The target is a bacterial Pleckstrin homology domain-containing protein from Lentilactobacillus, and the binder is a small protein of 66 residues.

Target sequence: MNHVSFQDGNLIVEPEGLDKVWAFKAKLTIPVNHIRSLTVASKGQLKADGYWQHLQLRAGGLGLPNKKAGNFMDGTTESFVNISGKDDILFATLQNDHYDYLFLTVRNPAKLMSQCQRLTKMAD

Starting binder: DFAATQRFINAFERLAYRYAERNPGIDPEDAPDLFLAEVIRRAGDEDLSLDELMELVDEVAADLNQ

Structure prediction before any mutation:
């Protein structure tokens, strides 16, 4: 699980508890202007849309059936992943960033998606 | 230390999947996550070193695979 917020024009992602160990990350900071899209999708939807297939190689982290955390790659893209359980995923596509994609379990993904849309609208 | 942490994670995964193998009455997709949940429960809010965390994981494995 991640605590996620928008602060000072940034998306702040903080893996909670032992997820810092599994994900090799205490805090990830993404400028809002690096976010191309932020959506809420199931695992099945991400598979159907072809995004799950970017998670071919685990560069570092944990892989269990309902727990995936760390850095994942497919030879051309890099993703930060911290998903737990079977809940819908907060999914980001990024531009001009080290990561191409984010796959995150959060407590209120719809709220964060709406906040992002408002912030990107205001920055334009 | 990335390498030490990844070695711990790999050992953890082996024990989590071993729990699934030794408990065929539990859904094999759920059993590794139940092992993880027990480790999380016992760790609580403690700031465990990697060695302490590995000791905890070994204790969970011993208790659950009896």
């Amino acid at each position: 699980m991640n605590h996620v917020s928008f602060q000072d024009g940034n998306l702040i992602v903080e893996p909670e508890g032992l997820d810092k160990v599994w994900a090799f990350k205490a805090k990830l900071t993404i400028p809002v202007n690096h976010i191309r899209s932020l959506t809420v999708a199931s695992k099945g939807q991400l598979k159907a849309d072809g995004y799950w297939q970017h998670l071919q190689l685990r560069a570092g982290g944990l892989g269990l059936p309902n727990k995936k955390a760390g850095n994942f790659m497919d030879g051309t893209t890099e993703s930060f992943v911290n998903i737990s359980g079977k809940d819908d995923i907060l999914f980001a596509t990024l531009q001009n960033d080290h990561y191409d994609y984010l796959f995150l379990t959060v407590r209120n993904p719809a709220k964060l998606m709406s906040q992002c849309q408002r912030l990107t609208k205001m920055a334009d | 230390d990335f390498a030490a942490t990844q070695r711990f994670i790999n050992a953890f995964e082996r024990l989590a999947y071993r729990y699934a193998e030794r408990n065929p009455g539990i859904d094999p997709e759920d059993a590794p996550d139940l092992f993880l949940a027990e480790v999380i429960r016992r760790a609580g809010d403690e700031d465990l070193s990697l060695d302490e965390l590995m000791e905890l994981v070994d204790e969970v494995a011993a208790d659950l695979n009896q």

Every structure here is a computer prediction, and each verdict on binding is a score computed from those structures, not a laboratory measurement.

The first step takes the starting binder as its template and changes Phe12 to Leu, in the middle of the binder's first helix. The modelled interaction comes out about as strong as before, so the template stays as it is. In the template, Phe12 packs against the target's Trp22 and Leu62. Leu12 still reaches Trp22 but loses Leu62. Elsewhere, the binder's Ile40 picks up a contact with Trp22, while Phe8 loses its own. Leucine is smaller than phenylalanine but just as greasy, which may be why this hydrophobic spot accepts it.

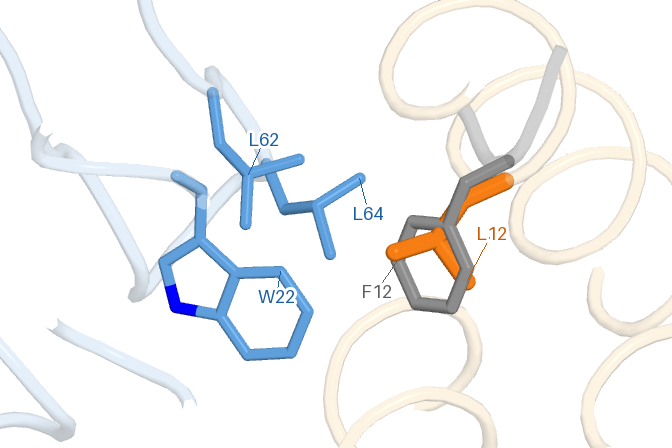
Phe12 to Leu, with the old side chain in gray, the new one in orange and the target's Trp22, Leu62 and Leu64 in blue. Each close-up shows one of several predicted models, with close polar atoms joined by dashes; the text follows the consensus of the predictions, so the two can differ.

The next step swaps Glu13 to Asp, one residue further along the same helix. The variant is predicted to bind far more weakly, and the template is kept. Glu13 has several jobs in the template: it forms a salt bridge with the target's Arg58, packs on Leu62, and its side chain hydrogen-bonds to the backbone of Gly63. With Asp13 the model no longer settles on a trustworthy arrangement of the two proteins, so its new contacts can't be read. Aspartate carries the same negative charge on a shorter side chain, so the likely problem is reach rather than charge.

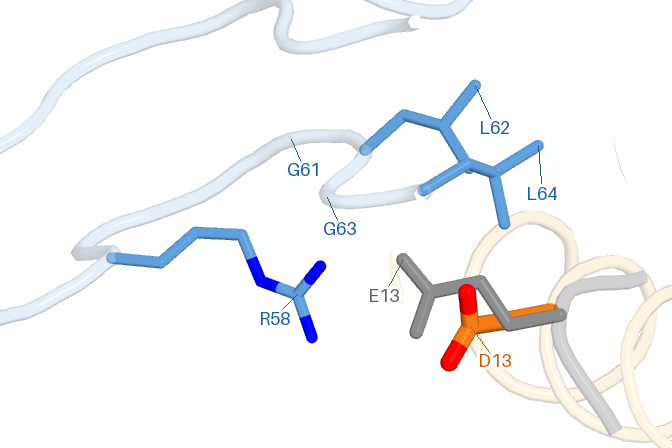
Glu13 to Asp, with the target's Arg58, Gly61, Leu62, Gly63 and Leu64.

Thr5 to Ile comes next, near the start of helix one. The modelled interaction gets weaker, and the template does not change. Thr5 packs on the target's Phe24, and so does Ile5, so the direct contact survives. The losses are at other binder residues: Phe2 no longer touches Gly60, and Leu36 no longer touches Leu64. Isoleucine is bulkier and greasier than threonine, and its extra size may disturb how the neighbouring residues settle, though the contacts only hint at this.

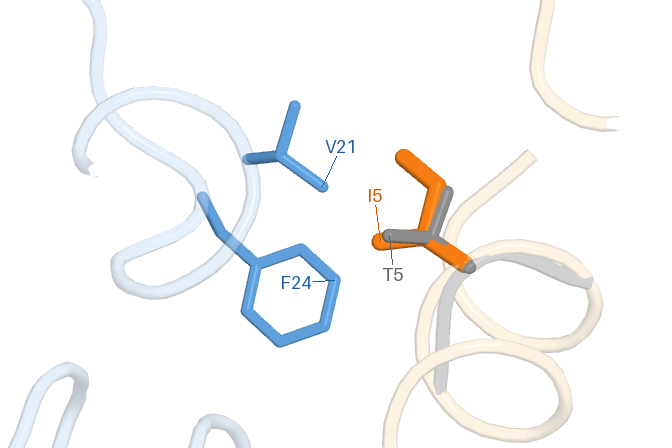
Thr5 to Ile, with the target's Val21 and Phe24.

One position along, Gln6 is swapped to Ala. This variant is predicted to bind more weakly than the template, which carries on unchanged. Gln6 does two things: it packs on the target's Phe24, and its side chain hydrogen-bonds to the backbone of Gly61. Ala6 keeps the first and loses the second, since alanine has no polar group to offer. Asp33 of the binder gains a hydrogen bond to the backbone of Asn66, but Phe2 loses Gly60, Glu29 loses Pro65 and Pro32 loses Leu64. The missing bond to Gly61 is a reasonable suspect.

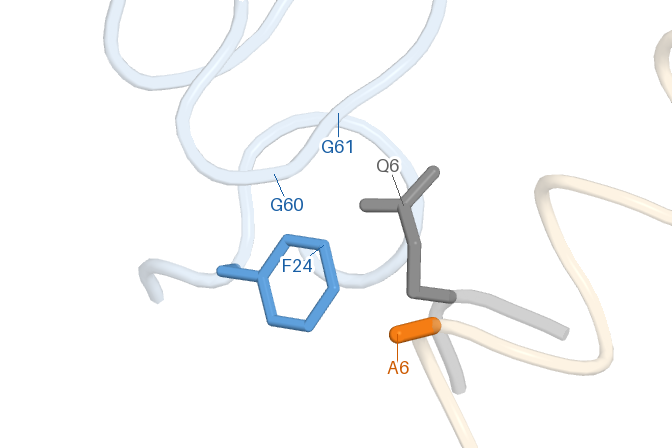
Gln6 to Ala, with the target's Phe24, Gly60 and Gly61.

The next step returns to position 12, this time with Phe12 to Ile. The predicted binding becomes far weaker, and the template stays. On paper, Ile12 does just what Leu12 did, keeping Trp22 and losing Leu62. The side effects differ a little: Glu29 loses Pro65, and Leu36 loses Lys67. Leucine and isoleucine are equal in size and both greasy, so neither those traits nor the contacts explain why one holds level and the other falls so far.

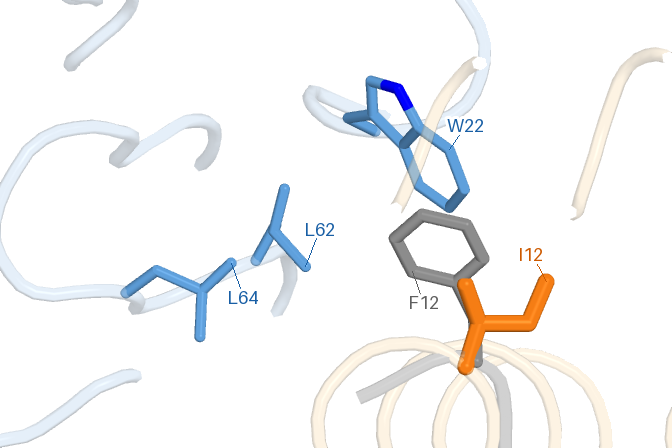
Phe12 to Ile, with the target's Trp22, Leu62 and Leu64.

Position 6 is also revisited, with Gln6 to Leu. Again the modelled interaction weakens, and the template is left alone. Leu6 is close to glutamine in size and still packs on the target's Phe24, but it can't replace the side-chain hydrogen bond to the backbone of Gly61. Phe2 loses its contact with Gly60 and Glu29 loses Pro65, while Asp33 gains a bond to the backbone of Asn66. Restoring the bulk that alanine lacked does not rescue the design, which suggests that polarity matters here.

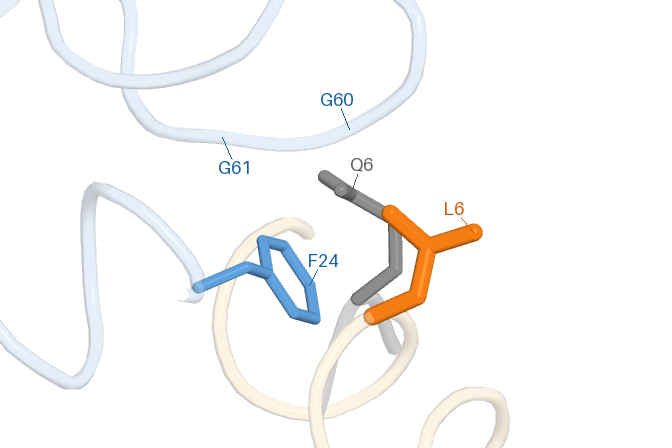
Gln6 to Leu, with the target's Phe24, Gly60 and Gly61.

Attention moves to helix two, where Ile40 is swapped to Glu. The variant is predicted to bind more tightly, so it becomes the new template. In the old one, Ile40 made only slight contact with the target's Leu18. Glu40 lies near the target's Asp19, which is also negative, and that alone should be mildly unfavourable. Nearby, the binder's Ala43 gains a contact with Leu18. The contacts don't really account for the gain. One possibility is that a greasy side chain with so little to pack against was of small value here.

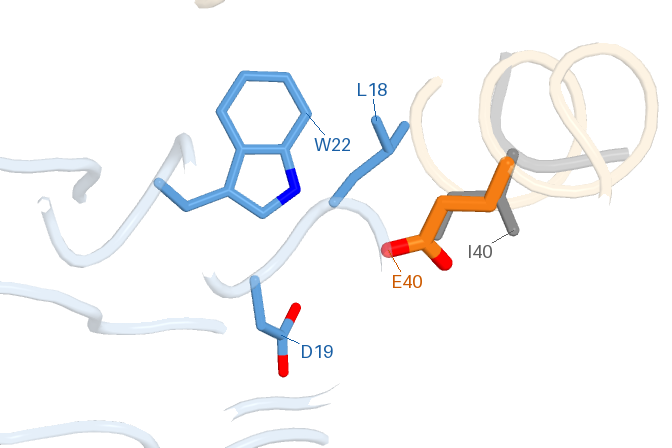
Ile40 to Glu, with the target's Leu18, Asp19 and Trp22.

With Glu40 in place, the next swap is Pro32 to Leu, also in helix two. The modelled interaction gets stronger again, and the template now carries both Glu40 and Leu32. Pro32 packed on the target's Leu64 and Pro65, whereas Leu32 keeps only Pro65. Around it, Phe8 gains Val21 and Glu40 gains a hydrogen bond to Trp22. On the other side of the ledger, Tyr17 loses Pro65, the backbone of Glu29 loses its hydrogen bond to Asn66, and Asp30 loses a salt bridge with Lys86. A count of contacts would not have foretold this improvement. The most that can be said is that a greasy side chain still suits the spot beside Pro65.

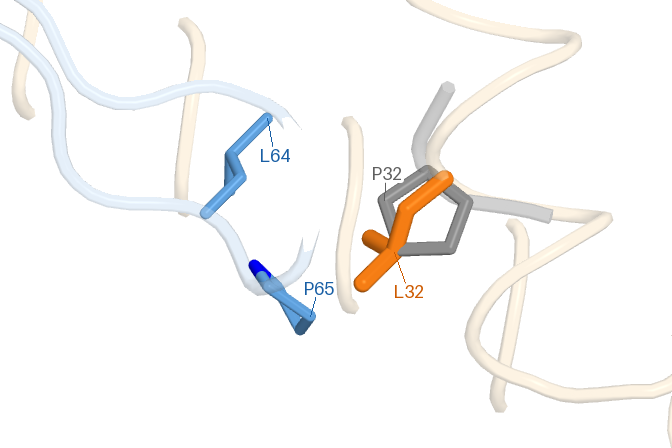
Pro32 to Leu, with the target's Leu64 and Pro65.

Glu29 to Leu follows, a few residues earlier in helix two. The predicted binding is about the same, and the template is unchanged. Glu29 packs on the target's Pro65, and Leu29 does likewise, with no other change in the contacts. Glutamate's charge has no partner on the target here, so losing it probably costs little, and the greasier side chain seems to add nothing either.

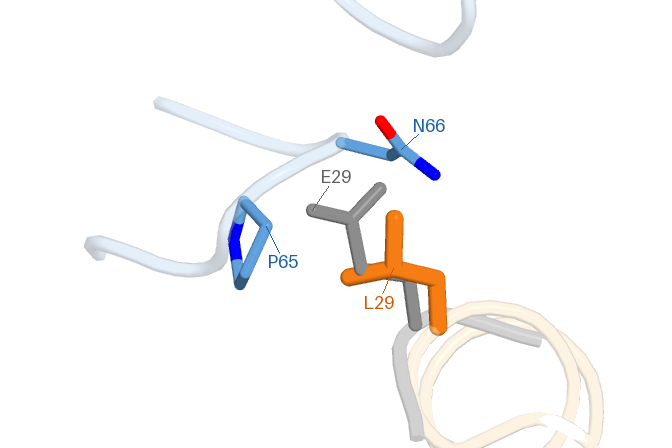
Glu29 to Leu, with the target's Pro65 and Asn66.

Back in helix one, Gln6 is now swapped to Phe. The variant is predicted to bind more weakly, and the template remains. Phe6 packs on the target's Phe24, ring against ring, as one might hope from two aromatic residues. Yet the side-chain hydrogen bond to the backbone of Gly61 is gone, and Phe2 once more loses Gly60. Adding an aromatic ring does not appear to make up for the lost polar contact.

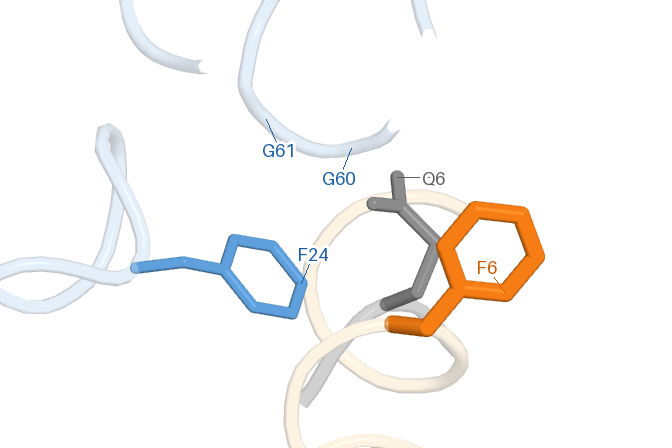
Gln6 to Phe, with the target's Phe24, Gly60 and Gly61.

The next step tests one of the template's newer residues, with Glu40 to Gly. The modelled interaction is about as strong as before, and the template keeps its glutamate. Glu40 packs on the target's Leu18, sits near the like-charged Asp19 and hydrogen-bonds to Trp22. Gly40, with no side chain, has only a faint contact with Leu18. Losing all that at so little cost suggests that glutamate's own contacts contribute little, perhaps because the nearby negative charge offsets them.

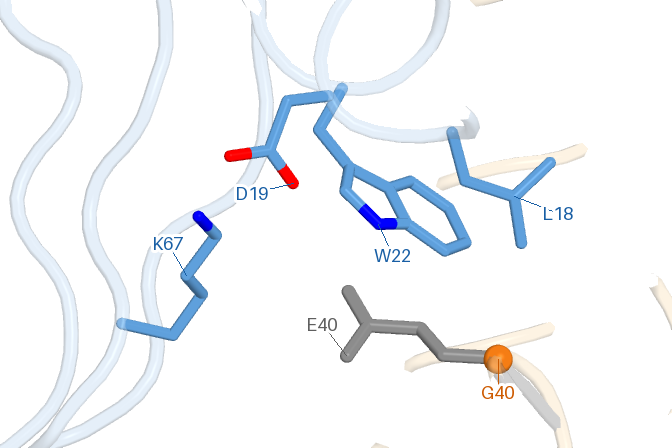
Glu40 to Gly, with the target's Leu18, Asp19, Trp22 and Lys67.

Ile9 to Tyr comes next, in helix one. This swap is predicted to make binding far weaker, and the template stands. Ile9 touches four target residues: Trp22, Phe24, Gly61 and Leu62. Tyr9 keeps Trp22 and Gly61, adds Val21, and gains hydrogen bonds to the backbone of Val21 and Trp22, but it gives up Phe24 and Leu62. Its neighbour Gln6 also loses both its packing on Phe24 and its bond to Gly61. Tyrosine is much larger than isoleucine, and it probably crowds this spot, with new hydrogen bonds that don't repay the disruption.

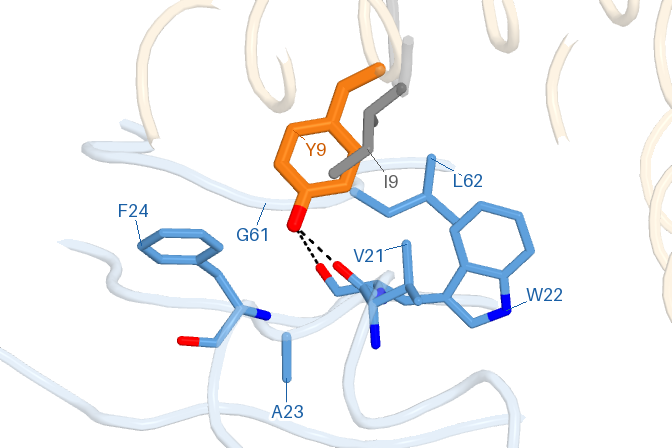
Ile9 to Tyr, with the target's Val21, Trp22, Ala23, Phe24, Gly61 and Leu62.

Position 29 has another turn, with Glu29 to Trp. The predicted strength barely moves, and the template is kept. Trp29 packs on the target's Pro65, as glutamate and leucine did. Three side chains that differ widely in size and polarity give much the same result, so this position seems tolerant, and a larger surface against Pro65 brings no visible benefit.

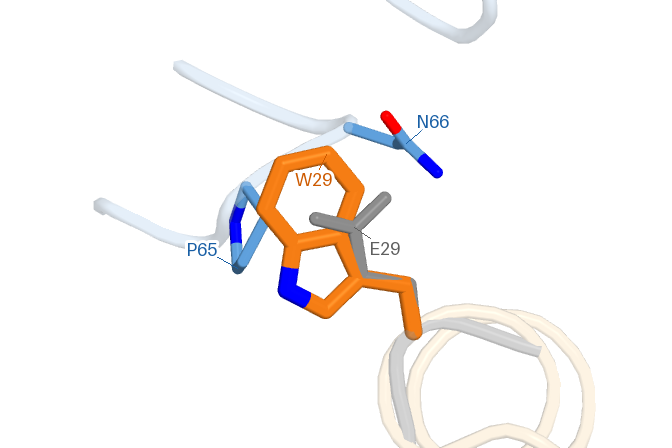
Glu29 to Trp, with the target's Pro65 and Asn66.

Ala43 to Tyr is next, further along helix two. The variant is predicted to bind about as well as the template, which does not change. Ala43 packs on the target's Leu18, and the far larger Tyr43 holds that contact and adds Gly17. There is evidently room for a big aromatic ring here, but the extra contact does not show up as stronger predicted binding.

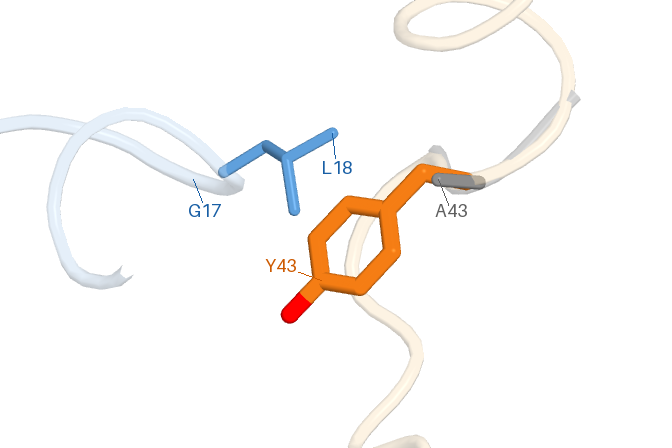
Ala43 to Tyr, with the target's Gly17 and Leu18.

Ile9 is then swapped to Met. The modelled interaction weakens, and the template stays. Met9 keeps all four of isoleucine's contacts, with Trp22, Phe24, Gly61 and Leu62, and even adds Val21. The losses fall on its neighbours: Gln6 no longer packs on Phe24, and Phe8 no longer packs on Val21. Methionine is greasy like isoleucine but longer, and it may gain its extra contact at the expense of the side chains around it.

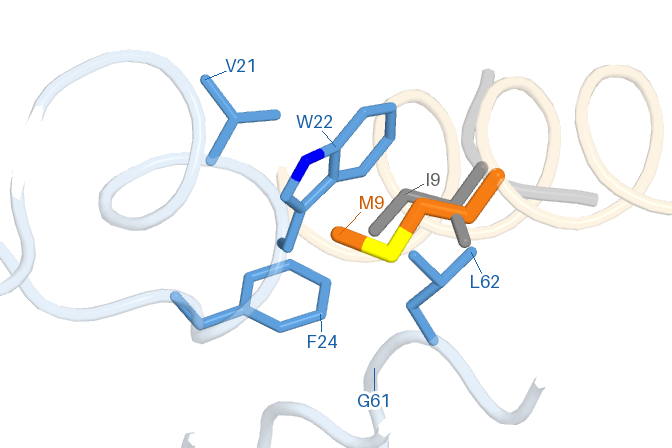
Ile9 to Met, with the target's Val21, Trp22, Phe24, Gly61 and Leu62.

The next swap is Phe8 to Tyr, which adds a single hydroxyl group to the ring. The variant is predicted to bind more weakly, and the template is unchanged. Phe8 packs on the target's Val21 and Trp22, while Tyr8 holds no lasting contact with the target. Glu13 gains Leu64 and Leu53 gains Trp22, but Glu40 loses its hydrogen bond to Trp22. A likely reading is that the polar hydroxyl is unwelcome against such a greasy patch.

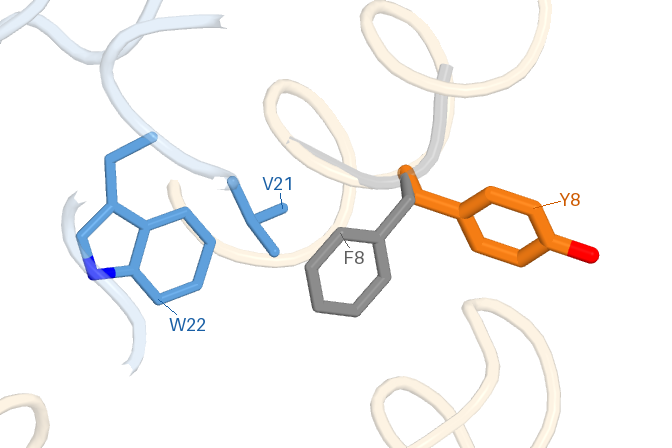
Phe8 to Tyr, with the target's Val21 and Trp22.

Tyr17 to Val follows, towards the far end of helix one. The predicted binding is about the same, so the template stays. Tyr17 packs on the target's Leu64, and the smaller Val17 makes no lasting contact at all. That the loss costs so little suggests the tyrosine's contact is a minor one.

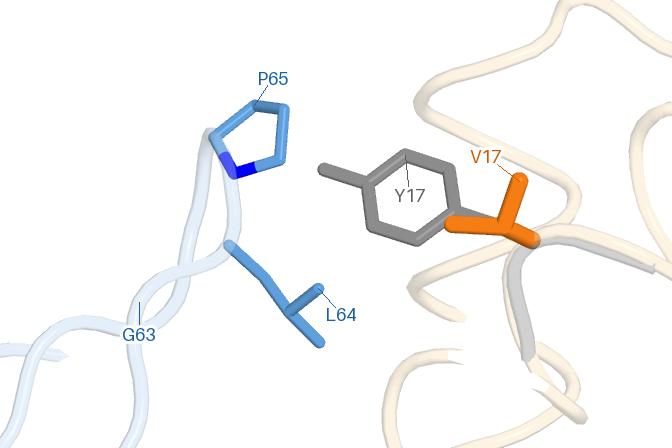
Tyr17 to Val, with the target's Gly63, Leu64 and Pro65.

Gln6 is swapped once more, to Tyr. The modelled interaction gets weaker, and the template holds. Tyr6 still packs on the target's Phe24 but doesn't make the side-chain hydrogen bond to the backbone of Gly61, and Phe2 loses Gly60. Tyrosine does have a polar group, so polarity alone is not enough; size and shape probably matter too.

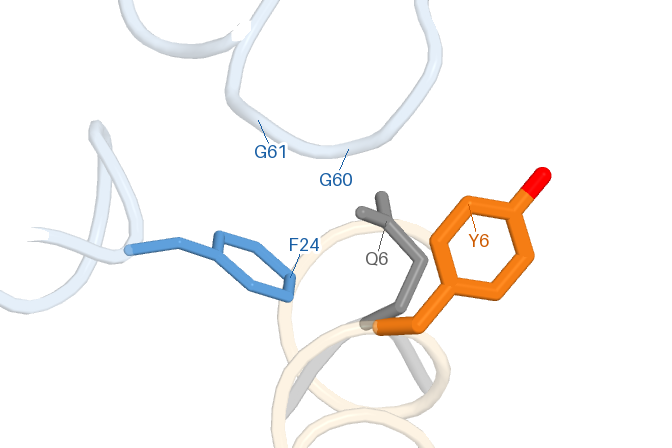
Gln6 to Tyr, with the target's Phe24, Gly60 and Gly61.

The last step is Phe12 to Glu. It is predicted to bind far more weakly, and the template is final. Phe12 packs on the target's Trp22 and Leu62, and with Glu12 the model finds no arrangement it can trust, so there are no new contacts to read. Placing a negative charge where a greasy ring sat between greasy neighbours is the probable cause.

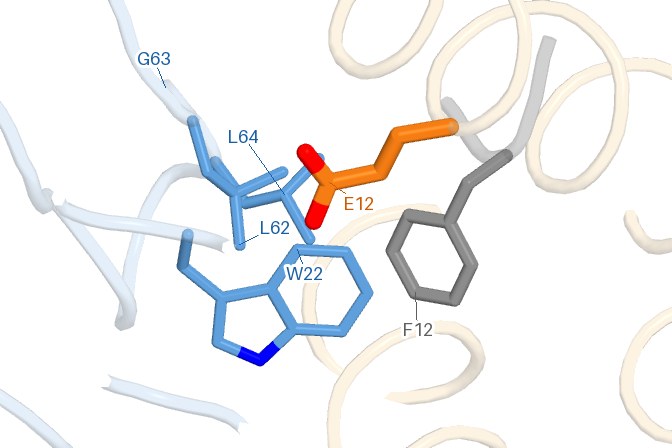
Phe12 to Glu, with the variant laid onto the earlier design's pose and the target's Trp22, Leu62, Gly63 and Leu64.

The best design is therefore the starting binder with two swaps, Ile40 to Glu and Pro32 to Leu. It is predicted to bind far more tightly than the start, and its modelled interface is a confident one.

Final binder: DFAATQRFINAFERLAYRYAERNPGIDPEDALDLFLAEVERRAGDEDLSLDELMELVDEVAADLNQ

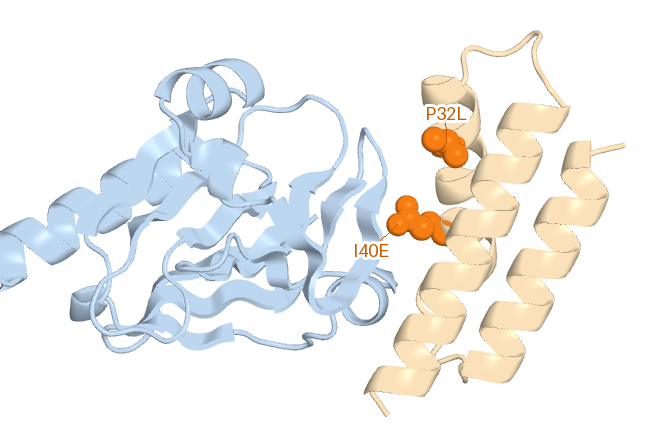
The whole final complex, with the target in pale blue, the binder in pale orange and the side chains that differ from the start as orange spheres.

What the predictions favor is a binder whose first helix lies on the target's greasy patch of Val21, Trp22, Phe24 and Leu62. Position 8 wants phenylalanine, since even an added hydroxyl weakens the modelled binding. Position 9 wants isoleucine; both the longer methionine and the bulky tyrosine do worse. Position 12 needs a greasy side chain, with phenylalanine or leucine about equal, but greasiness is not sufficient, because isoleucine does far worse for reasons the contacts don't show. Position 5 prefers threonine to isoleucine.

Two polar residues matter in the same helix. Glutamine at position 6 packs on Phe24 and bonds to the backbone of Gly61, and alanine, leucine, phenylalanine and tyrosine all lose that bond and weaken the predicted binding. Glutamate at position 13 pairs with Arg58, and the shorter aspartate appears unable to stand in for it.

Helix two is more forgiving. Leucine is favored over proline at position 32, and glutamate over isoleucine at position 40, although glycine does about as well there as glutamate. Positions 17, 29 and 43 accept quite different side chains with little predicted change, so they are poor places to look for large gains. The things to avoid are charge at position 12, extra bulk at position 9, and any swap at position 6 that gives up the bond to Gly61 for more packing on Phe24. A longer list of contacts is not a reliable guide either: the swap to leucine at position 32 lost several and was still predicted to bind more tightly.